Client: An isoleucine one step from the target's C terminus is surrounded by loops from both chains of my antibody Fv. The target is a eukaryotic cytochrome c oxidase copper chaperone.

Its sequence is: MVEAEAPIAGVSNEISTKPAVDEQGNPLKPCCACPETRKLRDDCVLFNGEENCQTYIEAHRACLTSYGFIV

My starting design is: VH: EVQLVQSGAEVKKPGESLKISCKGSGYTFTSFWIGWVRQMPGKGLEWMGIIDPKYSDIRYSPSFQGQVTISADKSITTAYLQWSSLKASDTAMYYCARIPTLTARGEEMLWGQGTLVTVSS VL: DIVMTQTPLSSPVTLGQPASISCRSSQSRDVDDDNSALSWLQQRPGQPPRLLIYEASSRASGVPDRFSGSGAGTDFTLKISRVEAEDVGVYYCMQSLLIPGTFGGGTKVEIK

Predicted structure:
Amino acid sequence: MVEAEAPIAGVSNEISTKPAVDEQGNPLKPCCACPETRKLRDDCVLFNGEENCQTYIEAHRACLTSYGFIV
Amino acid sequence: EVQLVQSGAEVKKPGESLKISCKGSGYTFTSFWIGWVRQMPGKGLEWMGIIDPKYSDIRYSPSFQGQVTISADKSITTAYLQWSSLKASDTAMYYCARIPTLTARGEEMLWGQGTLVTVSS
Amino acid sequence: DIVMTQTPLSSPVTLGQPASISCRSSQSRDVDDDNSALSWLQQRPGQPPRLLIYEASSRASGVPDRFSGSGAGTDFTLKISRVEAEDVGVYYCMQSLLIPGTFGGGTKVEIK
């Protein structure tokens, strides 16, 4: 069960961005960030094909952009 | 082919509003972020902000937050940069650019031709 | 915030001689083990910027092979093996890993 940040409704023009660092303050890489949404996307694509996985692809993108990654 | 075409040069007075445009063609507009870049006379390049047209996700550089408005109309594949009240210090060349992304590997950055904005009394 | 530092600020070069431009990032630009989100741009006098190098070392379409990029992590280099008159202009490094992106301060290449 994902304990992701709640979806933002009615948000201002300023979007919340999490620091792109791990618990020790080291920079996160896009390859390693958001492992839970990455796994869900990868599993869906593997079993159903990319064209049937838009919800998971978008969830992973949203997680990456919450760290400020350009995706 | 694949290109970004910007609206023409503007000569304005302080206090006037302005909206300049950047039309993308030859590619899937909603697959890329579009950014706006300012170049003041004789100076380097500085990002103003970027937009993902697919989700209307807009992010400003801190020094431009509240100073300009970035928007897009995906139905006509066009991004916009807009001032409500121009200042003389807004005199600059403005570029739009298609930004390389982590998910669009192999895609190349693309630049518009520039829009010169001159603001003088 | 990411800081991109270019050196030198100005590079006067004799025609036919090499030029080398350095870009240092305050944090690693690596996307993964093999790739960096680091680009090099050329701006000729009176023209818009144009992409020369993407992903640290890949030449963009139509860019002559005298231009080469190298580096990873925080340190990147653009080399022009034999400078031609048409190479006069300002060169920028640019990171595109974190929103909204960051340019280096630029390096002016000119013929002496």
């Amino acid at each position: 069960m994902v304990e992701a940040e709640a979806p933002i409704a009615g948000v201002s023009n300023e979007i919340s961005t999490k620091p792109a660092v791990d618990e020790q303050g080291n920079p996160l890489k896009p390859c390693c960030a958001c492992p839970e949404t990455r796994k869900l996307r990868d599993d869906c694509v593997l079993f159903n094909g990319e064209e049937n996985c838009q919800t998971y692809i978008e969830a992973h993108r949203a997680c990456l952009t919450s760290y400020g990654f350009i995706v | 082919e694949v290109q970004l075409v910007q609206s023409g040069a503007e000569v304005k007075k302080p206090g006037e509003s302005l909206k300049i445009s950047c039309k993308g063609s030859g590619y899937t507009f909603t697959s890329f972020w579009i950014g706006w870049v300012r170049q003041m006379p004789g100076k380097g390049l500085e990002w103003m902000g970027i937009i993902d047209p697919k989700y209307s996700d807009i992010r400003y550089s801190p020094s431009f937050q509240g100073q300009v408005t970035i928007s897009a109309d995906k139905s006509i594949t066009t991004a916009y940069l807009q001032w409500s009240s121009l200042k003389a210090s807004d005199t600059a060349m403005y570029y739009c650019a298609r930004i390389p992304t982590l998910t669009a590997r192999g895609e190349e950055m693309l630049w518009g031709q520039g829009t010169l904005v001159t603001v003088s009394s | 915030d990411i800081v991109m530092t270019q050196t030198p600020l100005s590079s006067p070069v004799t025609l036919g001689q090499p030029a080398s431009i350095s870009c240092r990032s305050s944090q690693s630009r690596d996307v993964d083990d093999d790739n960096s989100a680091l680009s090099w741009l050329q701006q000729r006098p009176g023209q818009p910027p144009r992409l020369l190098i993407y992903e640290a070392s890949s030449r963009a379409s139509g860019v002559p092979d005298r231009f080469s990029g190298s580096g990873a992590g925080t340190d990147f280099t653009l080399k022009i093996s034999r400078v031609e008159a048409e190479d006069v202009g300002v060169y920028y490094c640019m990171q595109s890993l974190l929103i909204p992106g960051t340019f280096g301060g630029g390096t002016k290449v000119e013929i002496k």

How should I read the variants?

Consultant: Every effect comes from comparing how a prediction model rates the interfaces, so structures and outcomes alike are computed, not measured. Numbering runs sequentially along each chain, and antibody residues are marked VH or VL. Each variant is built on and compared with the baseline, the best design so far.

Client: VL Ile99 in CDR-L3 rests against target Gly68, Phe69 and Ile70, with a backbone hydrogen bond to Gly68. What does VL p.Ile99Ala do?

Consultant: Predicted affinity increases, and this becomes the baseline. Alanine keeps the bond and the Ile70 contact. VH Ile50 now meets target Ile70 and VL Leu98 meets Gly68, while VH Thr103 leaves Val71. A smaller side chain may let its neighbours settle around the target's tail.

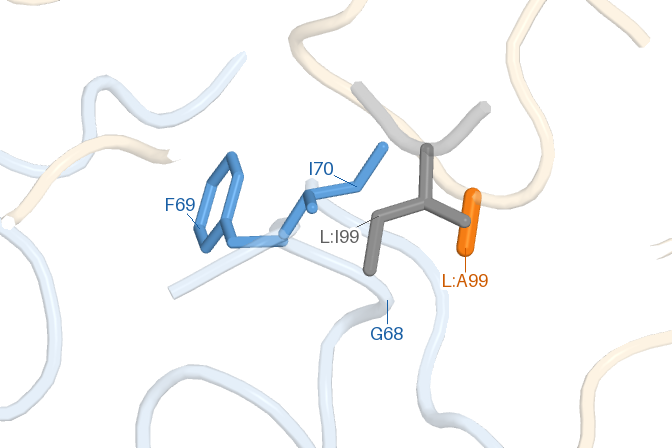
VL p.Ile99Ala beside target Gly68, Phe69 and Ile70, with the old side chain gray, the new one orange and the target blue. These views use one predicted model apiece and draw its polar contacts as dashes; the discussion ignores those that don't recur across predictions.

Client: VH Ile58 in CDR-H2 has no steady partner. What about VH p.Ile58Leu?

Consultant: The change is predicted to be tolerated, and the baseline stays. Leucine reaches target Ser12, but that contact apparently adds little.

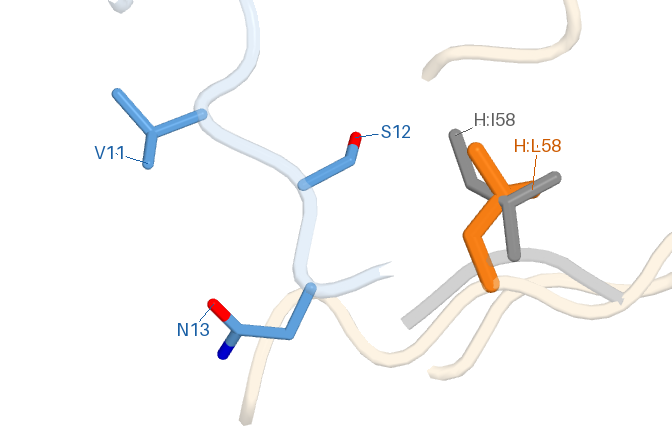
VH p.Ile58Leu with target Val11, Ser12 and Asn13.

Client: Next door, VH Asp57 lies against target Ile15. How does VH p.Asp57Arg fare?

Consultant: Predicted affinity decreases sharply, so aspartate stays. The complex cannot be placed reliably, leaving the new contacts unknown. A long, positive side chain may be unwelcome near target Arg61.

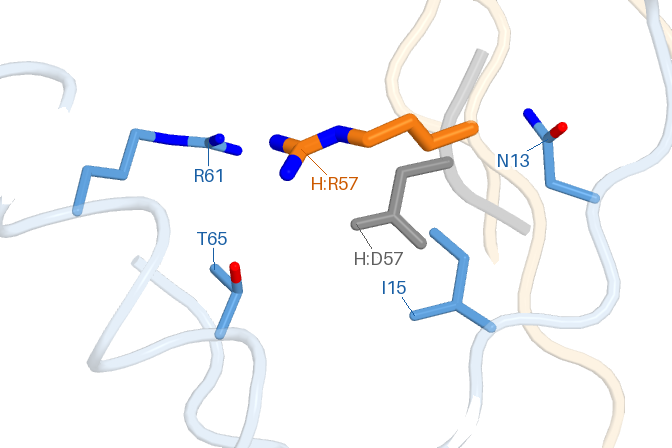
VH p.Asp57Arg laid onto the baseline's pose, with target Asn13, Ile15, Arg61 and Thr65.

Client: VL Val31 in CDR-L1 touches target Pro30 and shares a backbone hydrogen bond with Cys31. And VL p.Val31Leu?

Consultant: Predicted affinity is about the same, and valine is retained. Leucine keeps the bond but loses Pro30, and VL Leu97 loses its backbone bond to target Ile70. Neither interaction seems decisive.

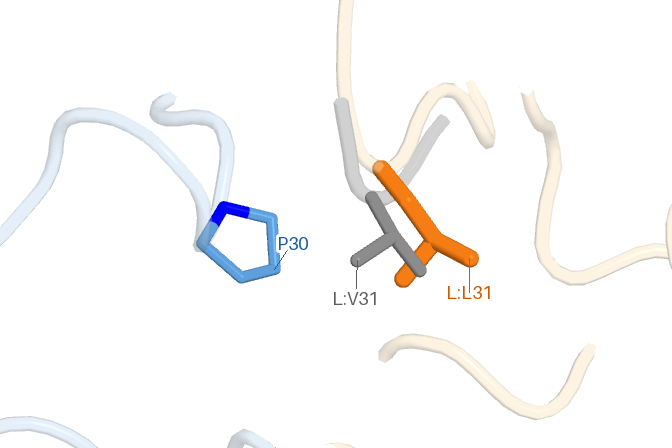
VL p.Val31Leu next to target Pro30.

Client: VH Leu102 in CDR-H3 contacts target Pro30, Phe69 and Ile70, bonding backbone to backbone with Ile70. What happens with VH p.Leu102Phe?

Consultant: It is predicted to be tolerated, without displacing the baseline. Phenylalanine touches only Pro30 and Val71, and the backbone bond goes. The ring's broad nonpolar surface may offset those losses.

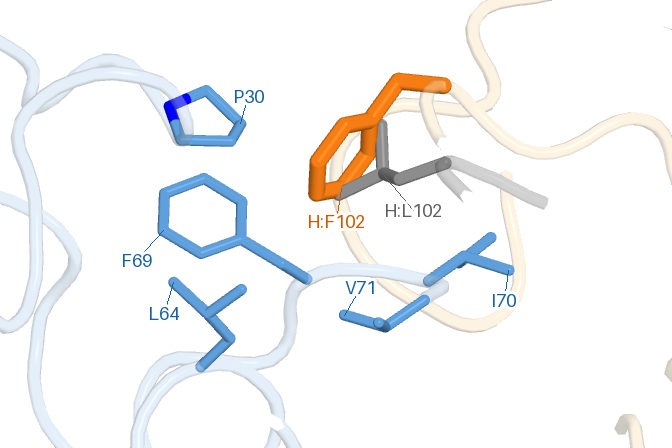
VH p.Leu102Phe among target Pro30, Phe69, Ile70 and Val71.

Client: From the same leucine and contacts, what does VH p.Leu102Ile give?

Consultant: This change is predicted to be advantageous and joins the baseline. Isoleucine preserves all of leucine's interactions and adds target Val71. Branching closer to the backbone may help hold the loop in a shape that suits this hydrophobic patch.

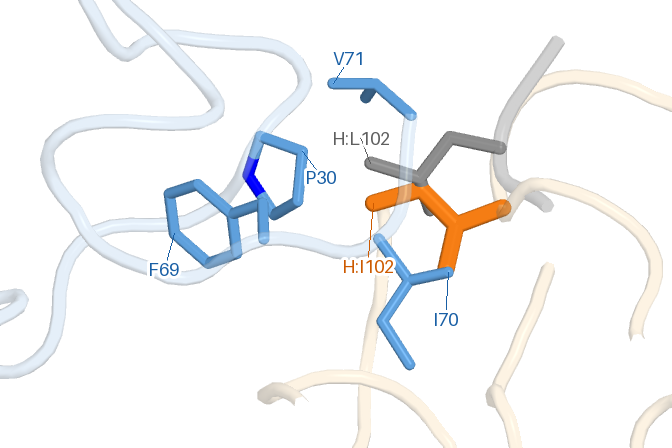
VH p.Leu102Ile with target Pro30, Phe69, Ile70 and Val71.

Client: VL Leu97 in CDR-L3 also lies on target Pro30 and Phe69, with a backbone bond to Ile70. What about VL p.Leu97Phe?

Consultant: There is a large decrease in predicted affinity, so leucine remains. Phenylalanine has the same partners and bond, so the contacts don't explain it. The rigid ring might be too bulky here.

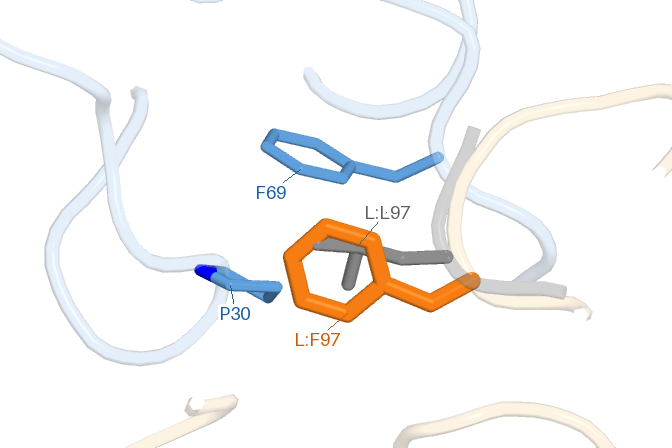
VL p.Leu97Phe beside target Pro30 and Phe69.

Client: VH Pro100 in CDR-H3 only grazes target Ile70. How does VH p.Pro100Gln compare?

Consultant: Predicted affinity holds level, and the baseline stands. Glutamine finds no lasting partner, which suggests this side chain contributes little to the interface.

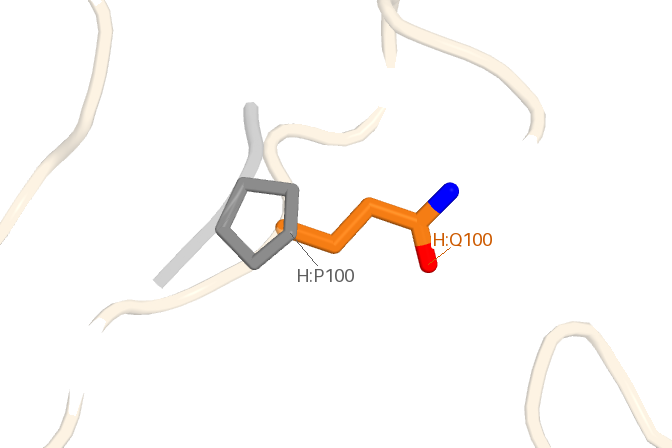
VH p.Pro100Gln, with no target residue near enough to draw.

Client: In the baseline, VH Arg59 in CDR-H2 leans on target Thr65 and hydrogen bonds to its backbone. What follows from VH p.Arg59Leu?

Consultant: Predicted affinity increases, and the change is carried forward. Leucine sits against target Ile15. VH Ser56 gains a backbone bond with target Asn13, while VH Asp57 bonds to Asn13 and touches Ile15. The backbone bonds from VL Val31 to target Cys31 and VL Leu97 to Ile70 are lost. A nonpolar partner for Ile15 plausibly helps the target's N-terminal loop lie along CDR-H2.

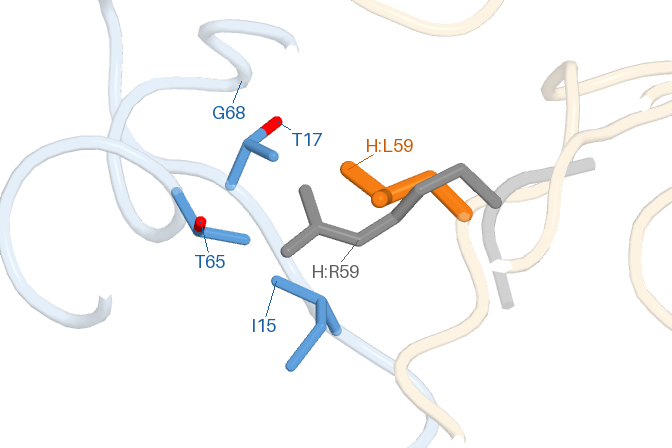
VH p.Arg59Leu with target Ile15, Thr17, Thr65 and Gly68.

Client: VL Ala99 still touches target Ile70 and bonds to the Gly68 backbone. What does VL p.Ala99Pro do?

Consultant: It is predicted to be severely damaging, so alanine is kept. Proline touches both residues, but the hydrogen bond disappears, as does VL Leu98's contact with Gly68. The likely cause is that proline has no backbone amide hydrogen to donate.

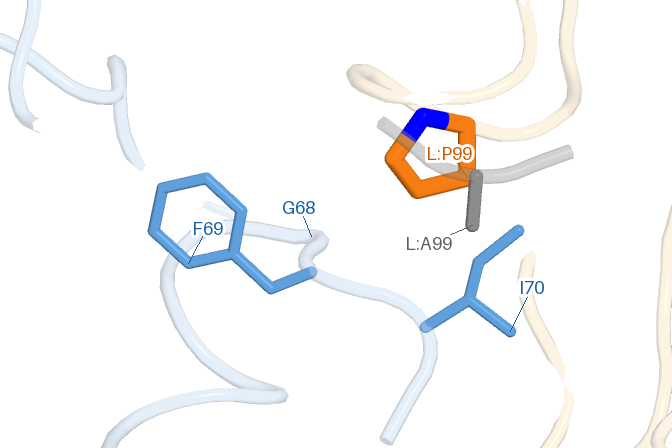
VL p.Ala99Pro beside target Gly68, Phe69 and Ile70.

Client: VH Tyr55 in CDR-H2 lies against Glu58 and Arg61 on a target helix. And VH p.Tyr55Phe?

Consultant: Predicted affinity is essentially unchanged, and tyrosine stays. Phenylalanine keeps both contacts, and VL Leu97 regains its backbone bond with target Ile70. The hydroxyl appears dispensable.

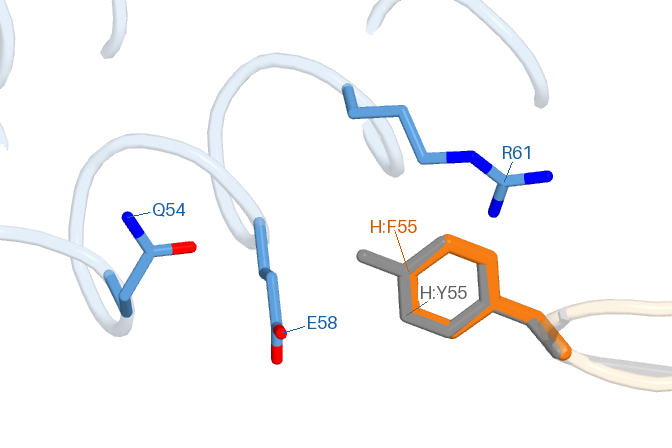
VH p.Tyr55Phe with target Gln54, Glu58 and Arg61.

Client: VH Ile102 spans target Pro30, Phe69, Ile70 and Val71. How does VH p.Ile102Val come out?

Consultant: Valine is predicted to be tolerated, though the baseline keeps isoleucine. It holds Pro30, Ile70 and the backbone bond while giving up Phe69 and Val71. Both residues branch at the beta carbon, so that shape may matter more than reach.

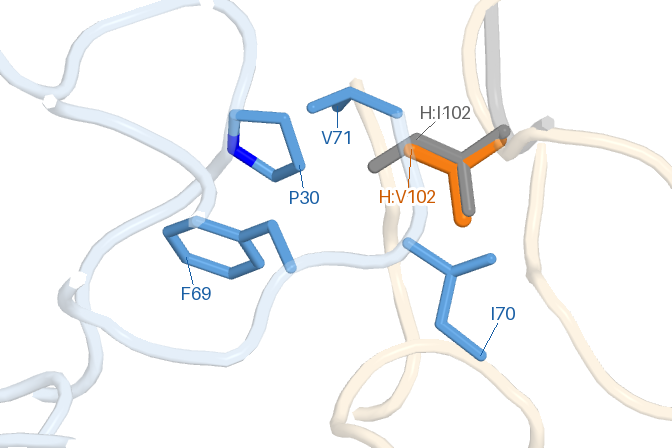
VH p.Ile102Val among target Pro30, Phe69, Ile70 and Val71.

Client: VH Ser56 hydrogen bonds to the target backbone at Val11 and Asn13. What about VH p.Ser56Leu?

Consultant: Predicted affinity hardly moves, so serine remains. Leucine keeps the Asn13 bond and trades the other for contact with target Gly10, Val11 and Ser12, probably an even exchange.

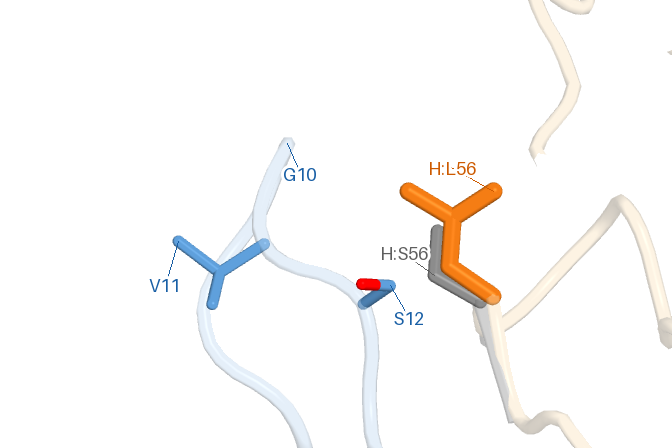
VH p.Ser56Leu alongside target Gly10, Val11 and Ser12.

Client: VL Asp32 in CDR-L1 just brushes target Cys31. What is the effect of VL p.Asp32Asn?

Consultant: The change is predicted to be neutral and is left out. Asparagine makes no consistent contact, and the charge seems unimportant at this edge.

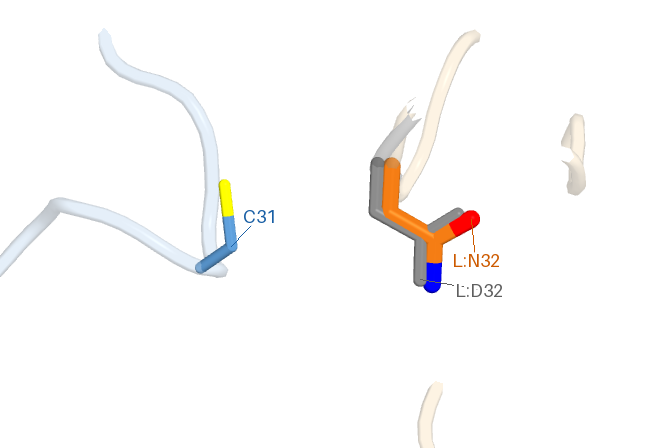
VL p.Asp32Asn near target Cys31.

Client: VH Asp57 now bonds to target Asn13, touches Ile15 and forms a salt bridge with Arg61. What happens with VH p.Asp57His?

Consultant: Predicted affinity decreases, and aspartate keeps its place. Histidine retains only Ile15, and VH Ser56 loses its backbone bond to Asn13. Together with the arginine variant, this suggests a preference for a small, negative side chain.

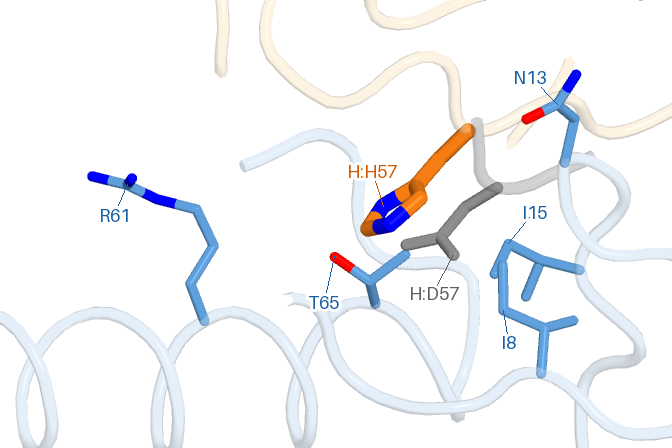
VH p.Asp57His with target Asn13, Ile15 and Arg61.

Client: VL Ser96 in CDR-L3 makes only glancing contact with target Ile70. And VL p.Ser96Asp?

Consultant: That is predicted to be highly damaging, so serine stays. No dependable arrangement of the complex emerges. One possibility is that burying a charge beside hydrophobic Ile70 costs too much.

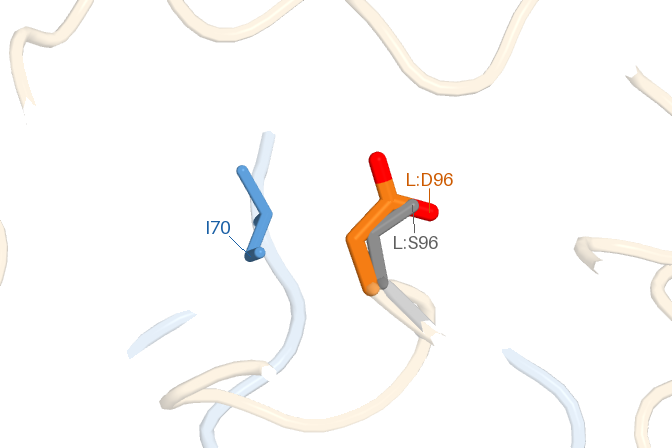
VL p.Ser96Asp laid onto the baseline's pose, with target Ile70.

Client: VH Trp33 in CDR-H1 presses on target Ile70 and hydrogen bonds to the Val71 backbone. How does VH p.Trp33Gln fare?

Consultant: Predicted affinity decreases steeply, and tryptophan is retained. Glutamine keeps both interactions, so contacts alone give no explanation. A thin, flexible side chain probably covers Ile70 less well than the broad indole ring.

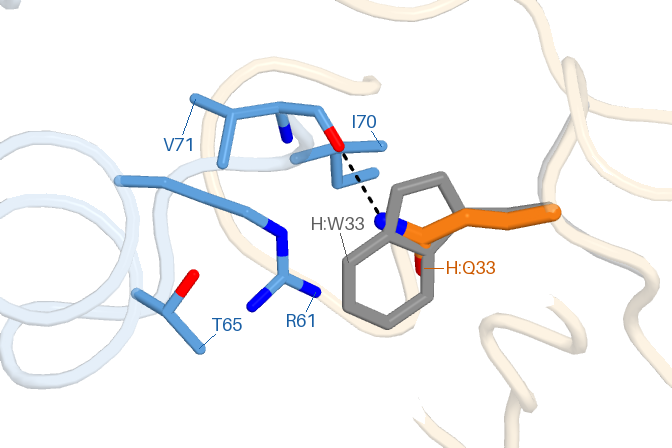
VH p.Trp33Gln with target Arg61, Thr65, Ile70 and Val71.

Client: Which design is best overall?

Consultant: The one combining VL p.Ile99Ala, VH p.Leu102Ile and VH p.Arg59Leu. Its predicted affinity is far above the starting design's, and its interface is modelled with moderate confidence.

Its sequence is: VH: EVQLVQSGAEVKKPGESLKISCKGSGYTFTSFWIGWVRQMPGKGLEWMGIIDPKYSDILYSPSFQGQVTISADKSITTAYLQWSSLKASDTAMYYCARIPTITARGEEMLWGQGTLVTVSS VL: DIVMTQTPLSSPVTLGQPASISCRSSQSRDVDDDNSALSWLQQRPGQPPRLLIYEASSRASGVPDRFSGSGAGTDFTLKISRVEAEDVGVYYCMQSLLAPGTFGGGTKVEIK

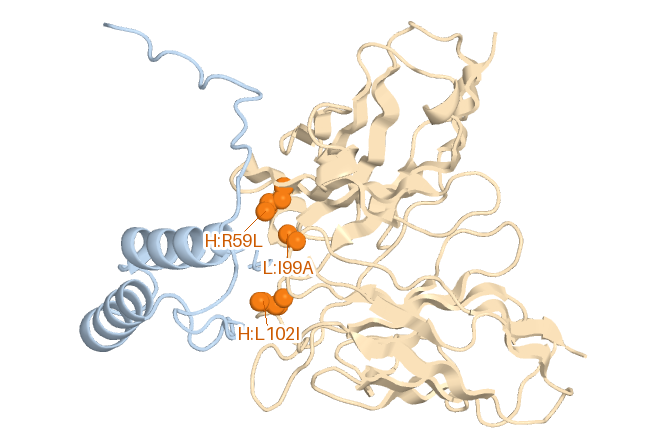
The whole final complex, target pale blue and binder pale orange, with side chains that differ from the start as orange spheres.

Client: So what does this target want from a binder?

Consultant: The predictions favor a closely fitted hydrophobic surround for target Ile70, Phe69 and Pro30: tryptophan at VH 33, a beta-branched residue at VH 102, leucine at VL 97, and a small residue at VL 99 that can bond to the target's Gly68 backbone. Along CDR-H2, they favor leucine at VH 59 against target Ile15 and aspartate at VH 57 between target Asn13 and Arg61. VH 55, 56, 58 and 100 and VL 31 and 32 look more forgiving, though each rests on a single variant. The changes to avoid, as modelled, are arginine or histidine at VH 57, glutamine at VH 33, aspartate at VL 96, phenylalanine at VL 97 and proline at VL 99.